Side-chain swaps in a nanobody against the REM-1 domain of protein kinase C-like 1

The target was the REM-1 domain of protein kinase C-like 1 from Candida albicans: STSQPSQQQNPEQVVNDIRQKIEKERKIIQGFNDVKRNTNNPEVIQKWKSKIIESQSMIDYYQETMNKLTRQMQR

The starting nanobody, numbered sequentially along its chain, was: QLQLVESGGGLVQAGGSMRLSCAASGSISDYSMGWHRQAPGKQRELVAAILLGDTSYDDSVKGRFTISRDNTKNTVYLQMNSLKVEDTAVYYCARLSFSSGGKNYWGQGTQVTVSS

This is the structural model for those sequences.
């Protein structure tokens, strides 16, 4: 896009976009837990626990990024 | 109000293949979807599950069944190969729920009968 020159950086919009990514990952973790609750197979449970850990790591990354941006917006 | 409709079941000989489909009335792309089965007198059991690109299978079907989905058609599939008589059951599609007060959304089920 070349039609909006004055909108190069909007820190509040970037923080809101990251917050939405965090909420999406939380929904994904809920989905992984749903599968775990529907089985007693230990190998299936372990697979989905591993996926939860991966998603939690993504949330941690996004949260740290959002915190850094929020500090930069406070002058 | 989410509706799930299974199709594709029927009679098949042991060793054969069959593909089940589950059409959803709304988007399923961000939800866990599962195929369960229930043989007469037995508890309903999760056979396969899918969320995003990740899948899991019960040991009794691993290597023979494949769950997949087409998000543009809001449809989940279960490809069943090398069918055995013990695979005979009513197969249910479900959207799985995390909420402790929430319930899975279930389809009506489709009968799969494997003859020897």
């Amino acid at each position: 896009s070349t039609s909006q020159p004055s909108q190069q950086q909007n820190p509040e919009q970037v923080v809101n976009d990251i917050r939405q990514k965090i909420e999406k990952e939380r929904k994904i973790i809920q989905g992984f837990n749903d599968v775990k609750r529907n089985t007693n197979n230990p190998e299936v449970i372990q697979k989905w626990k591993s996926k939860i850990i991966e998603s939690q790591s993504m949330i941690d990354y996004y949260q740290e990024t959002m915190n850094k941006l929020t500090r930069q917006m406070q002058r | 109000q989410l509706q799930l409709v299974e199709s594709g079941g029927g009679l098949v000989q042991a060793g054969g293949s069959m593909r089940l489909s589950c059409a959803a009335s709304g988007s399923i792309s961000d939800y866990s979807m599962g195929w369960h089965r229930q043989a007469p007198g037995k508890q309903r059991e999760l056979v396969a599950a899918i969320l995003l690109g990740d899948t899991s299978y019960d040991d009794s079907v691993k290597g023979r069944f494949t769950i997949s989905r087409d998000n543009t058609k809001n449809t989940v599939y279960l490809q069943m190969n090398s069918l055995k008589v013990e695979d005979t059951a009513v197969y249910y599609c479900a959207r799985l729920s995390f909420s402790s007060g929430g319930k899975n959304y279930w389809g009506q089920g489709t009968q799969v009968t494997v003859s020897s």

Every structure and every effect on binding described here came from a computational prediction, and none was measured.

1. The first variant carried T55→V, in the binder's CDR2 loop. After this swap, predicted affinity was about level with that of the starting design. Neither version could be placed on the target with any confidence, so there were no contacts to compare. Valine has nearly the shape of threonine, with a methyl in place of the hydroxyl, and that small change left the starting design as the running best.

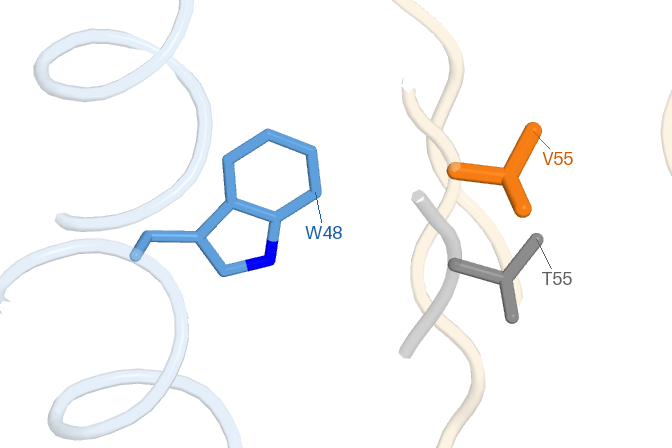
T55→V near target W48, with the old side chain in gray, the new one in orange and the target's residues in blue. In every panel, a dashed line is a polar contact in that particular model; the discussion ignores those that don't recur across predictions.

2. Next came L51→F, also in CDR2. When introduced into the binder, it greatly improved predicted binding. With leucine there had been no reliable picture of the complex, but now the phenylalanine lay against target I28, G31, F32 and W48. These helical residues offered a hydrophobic surface, with room over the glycine, which has no side chain. A broad aromatic ring probably filled that space better than leucine could. F51 was carried forward in the new running best.

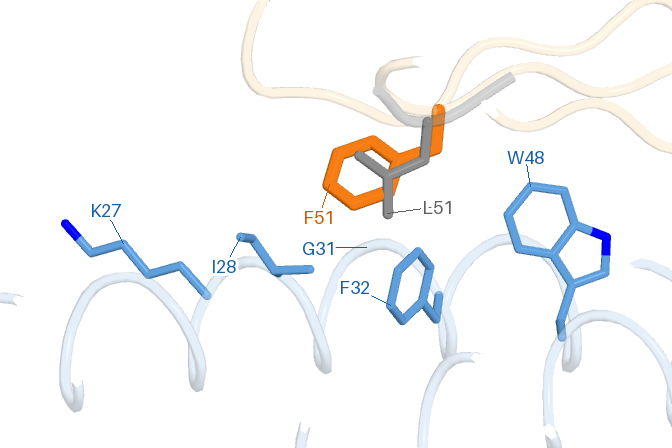
L51→F with target K27, I28, G31, F32 and W48.

3. Binding strength for the L96→S variant, in CDR3, was predicted to be far lower than for the running best. Leucine had rested across target D34, V35 and N38, whereas serine reached only D34. A few packing contacts appeared elsewhere, but hydrogen bonds were lost from binder S32 to the target G31 backbone, from binder D58 to target N41, and from the binder F98 backbone to target D34. The small polar side chain apparently left this stretch of helix poorly covered, and leucine stayed.

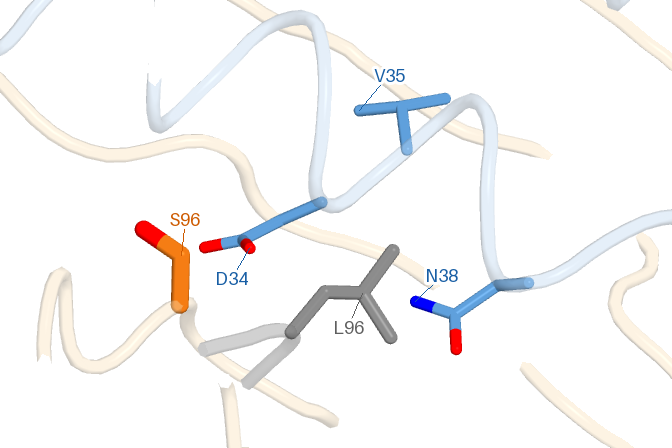
L96→S with target D34, V35 and N38.

4. After T55→K, back in CDR2, the binder showed a gain in predicted affinity over the running best. The contacts did not explain it. Both threonine and lysine made a backbone hydrogen bond to target K47, and the lysine side chain picked up no new partner. An effect of charge or of loop shape was possible, though only as a guess. K55 joined F51 in the running best.

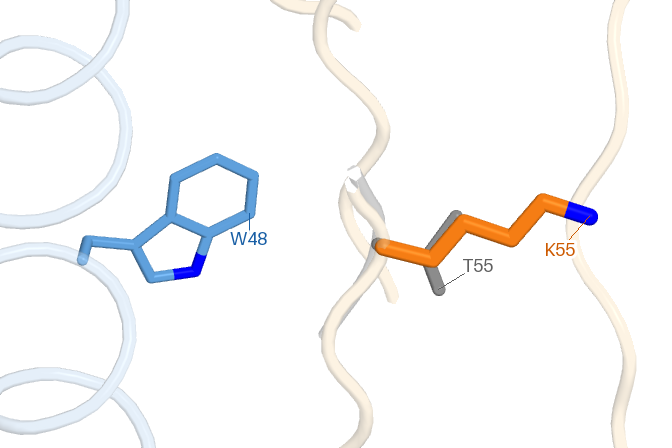
T55→K near target W48.

5. When introduced into this binder, the CDR2 swap D58→Y impaired predicted binding. Aspartate had formed a hydrogen bond with N41, in a target loop, and tyrosine only grazed that residue. Binder D54 gained packing and a salt bridge with target K47, and binder S56 settled against target V44, yet the variant still fell behind. A short hydrogen-bond acceptor seemed better suited to the asparagine's amide than a bulky ring, and D58 was kept.

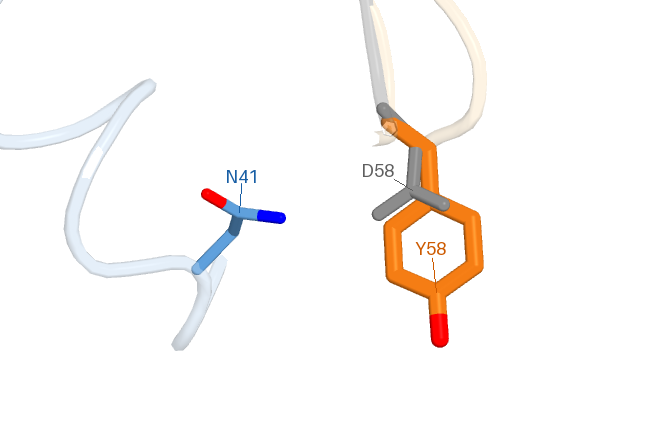
D58→Y beside target N41.

6. Computed binding strength for the F98→Y variant, in CDR3, was lower than for the running best. Locally, little changed: tyrosine kept the contact with target Q30 and the backbone hydrogen bond to target D34, and it also reached G31. Farther away, the binder gained interactions with target N38, V44 and K47, but lost the packing of its L46 against target T39 and the hydrogen bonds made by its K55 and D58. The added hydroxyl may have shifted how the whole nanobody sat. The swap was dropped.

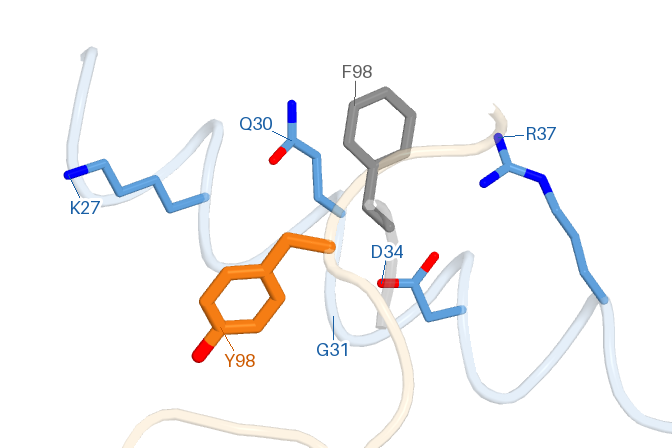
F98→Y with target K27, Q30, G31, D34 and R37.

7. After L96→N, the binder showed a large loss in predicted affinity relative to the running best. Where leucine had covered target D34, V35 and N38, the asparagine variant had no dependable bound arrangement at all. Asparagine is close to leucine in size but ends in a polar amide. Taken with the serine result, this suggested that leucine's nonpolar surface mattered as well as its bulk, and L96 remained.

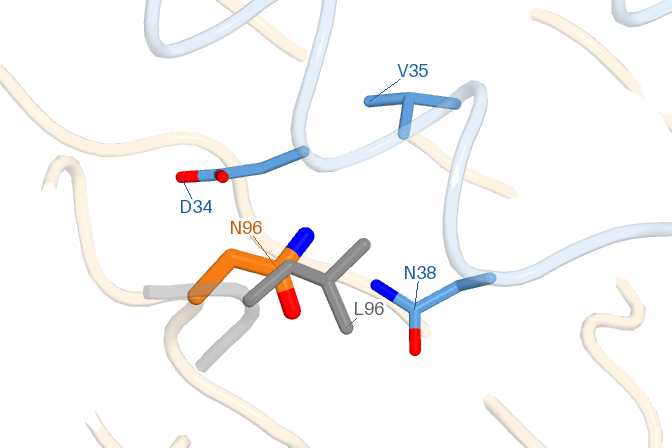
L96→N with target D34, V35 and N38.

8. Put into the running best, D58→M slightly impaired modelled binding. Methionine only brushed target N41, where aspartate had made its hydrogen bond. Elsewhere, binder H36, S56 and S97 gained packing, while the binder F98 backbone lost its hydrogen bond to target D34. A flexible chain may have been easier to accommodate than tyrosine's ring, but neither replaced the polar contact. Aspartate stayed.

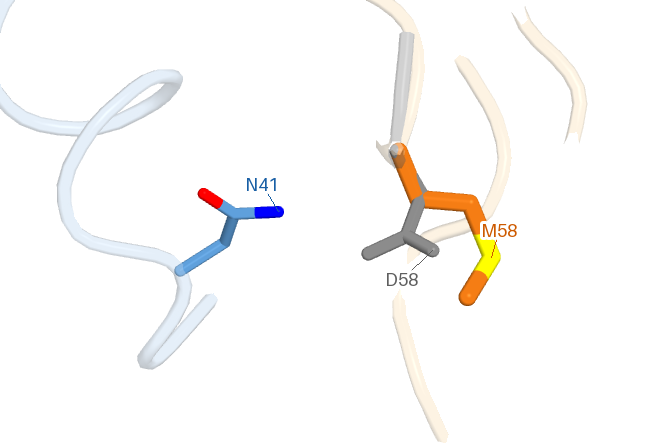
D58→M beside target N41.

9. Binding strength for the K55→E variant was predicted to be lower than for the running best. The backbone hydrogen bond to target K47 survived the charge reversal. Binder D54 gained packing and a salt bridge with K47, and binder H36 met target N38, while the hydrogen bond from the binder F98 backbone to target D34 disappeared. Lysine had now outperformed both threonine and glutamate, which hinted at a preference for positive charge, although no direct contact showed why. K55 was retained.

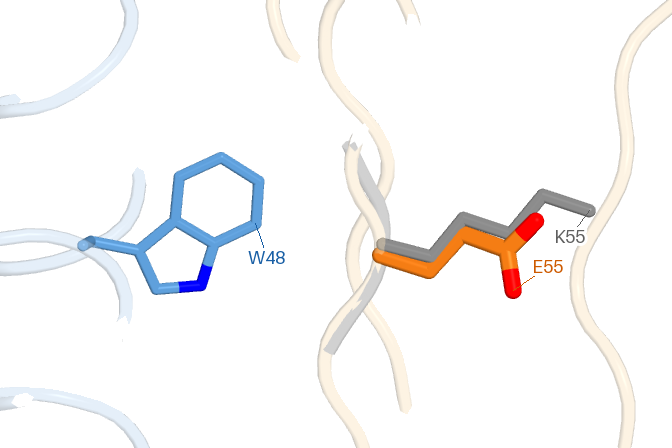
K55→E near target W48.

10. After L96→Q, computed affinity fell far below that of the running best. Glutamine still lay against target N38, but it gave up leucine's contacts with D34 and V35. Binder S32 also lost its hydrogen bond to the target G31 backbone, and new packing by binder H36, S56 and F98 did not compensate. Polar side chains of different lengths had now all fared badly here, plausibly because none could match leucine's hydrophobic fit against V35. The running best was unchanged.

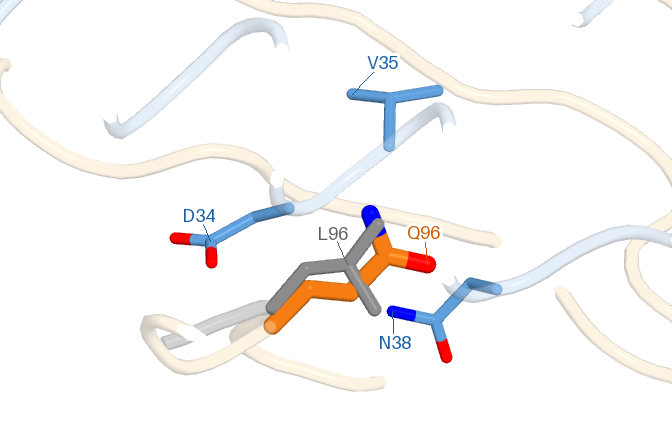
L96→Q with target D34, V35 and N38.

11. When introduced into CDR2, D54→W severely impaired predicted binding. Aspartate had sat against target W48 and K51 and formed a salt bridge with that lysine. With tryptophan, the nanobody could no longer be positioned with confidence. The swap removed a negative charge and added a large ring in a single step, so the lost ion pair, crowding, or both could have been responsible. D54 stayed.

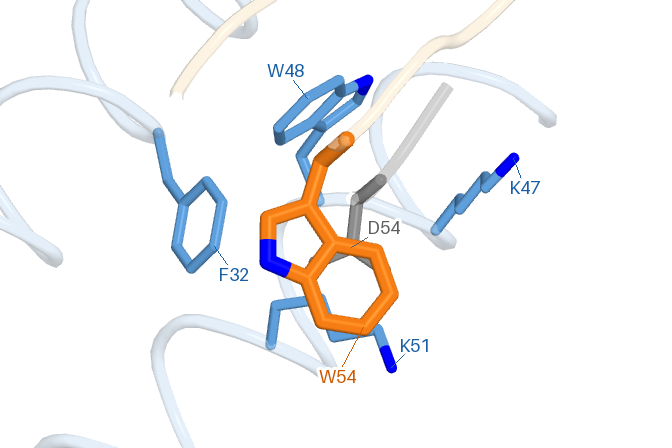
D54→W with target F32, K47, W48 and K51.

12. Predicted binding strength for the S97→T variant, in CDR3, was about level with the running best. Serine had only skimmed target D34 and R37, and threonine made similarly faint contact with D34 and N38, so the extra methyl seemed to have little to do. Binder S56 and F98 gained some packing, while binder D58 lost its hydrogen bond to target N41, a sign that this bond was not indispensable. The swap was not carried forward.

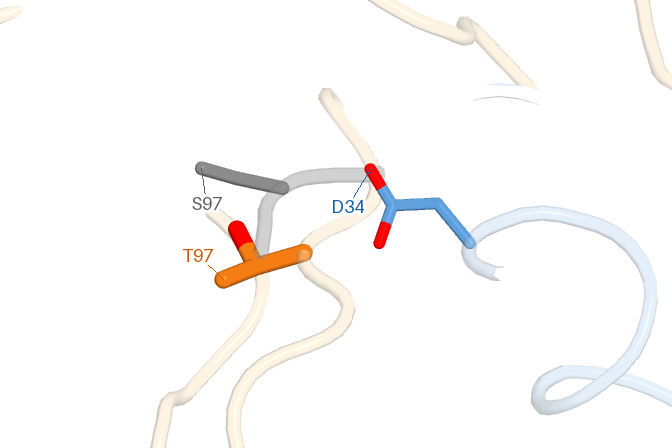
S97→T beside target D34.

13. After F98→D, the binder showed a slight gain in predicted affinity over the running best. Phenylalanine had leaned on target Q30 and made a backbone hydrogen bond to target D34, whereas aspartate held no consistent contact with the target. The contacts therefore did not account for the gain, though they suggested that the ring had been dispensable. D98 joined F51 and K55 in the running best.

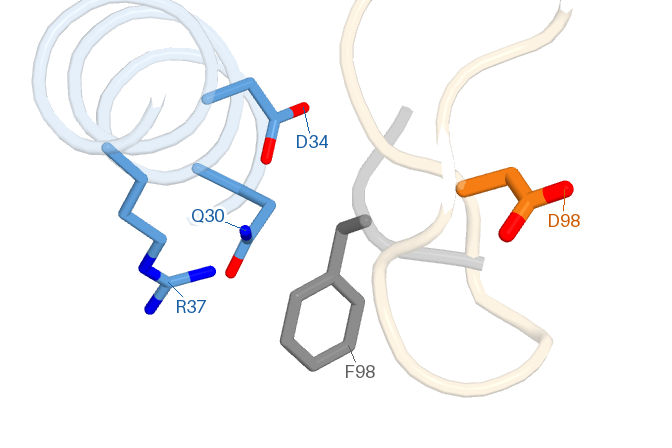
F98→D with target Q30, D34 and R37.

14. When introduced into this binder, S97→W had essentially no effect on predicted binding. Serine had been in only light contact with target D34 and N38, while tryptophan lay against D34 and R37. Covering those charged, probably water-exposed side chains may have cost about as much as it returned. Serine was kept.

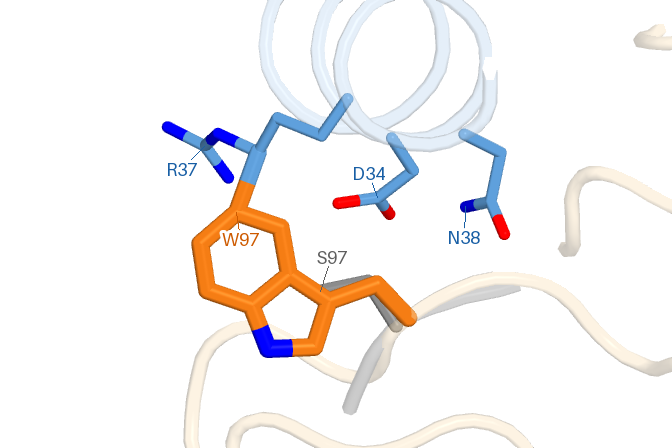
S97→W with target D34, R37 and N38.

The best design overall carried L51→F, T55→K and F98→D. It was predicted to bind far better than the starting nanobody, and its interface was modelled with moderate confidence.

Its sequence was: QLQLVESGGGLVQAGGSMRLSCAASGSISDYSMGWHRQAPGKQRELVAAIFLGDKSYDDSVKGRFTISRDNTKNTVYLQMNSLKVEDTAVYYCARLSDSSGGKNYWGQGTQVTVSS

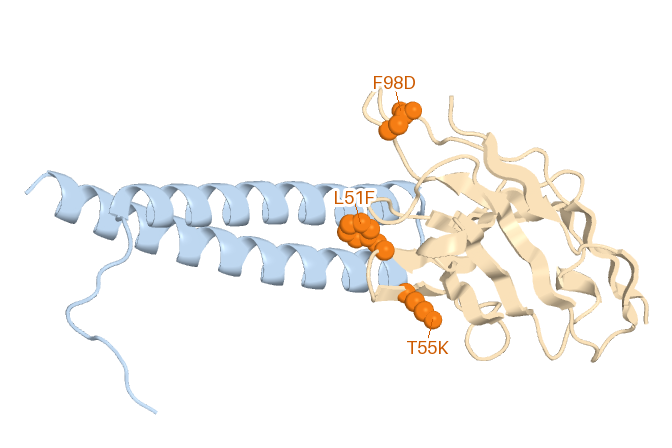
The whole final complex, with the target in pale blue, the binder in pale orange and the side chains that differ from the start as orange spheres.

So what did this target want from a binder? Above all, the predictions favored hydrophobic cover for its helical surface: an aromatic ring at binder position 51, against target I28, G31, F32 and W48, and leucine at binder position 96, across target D34, V35 and N38. Binder L46, A49 and L52 extended that packing in the final model, although they were never varied.

Around this core, the predictions favored short acidic side chains, with binder D54 paired with target K51 and, less critically, binder D58 hydrogen-bonded to target N41. They also preferred lysine at binder position 55 and, slightly, aspartate at 98, for reasons the contacts left open. Position 97 accepted small and large side chains about equally.

The binder swaps to avoid, by these predictions, were first of all polar residues at 96 and tryptophan at 54. Smaller penalties came with tyrosine at 58 or 98 and glutamate at 55, and a slight one with methionine at 58.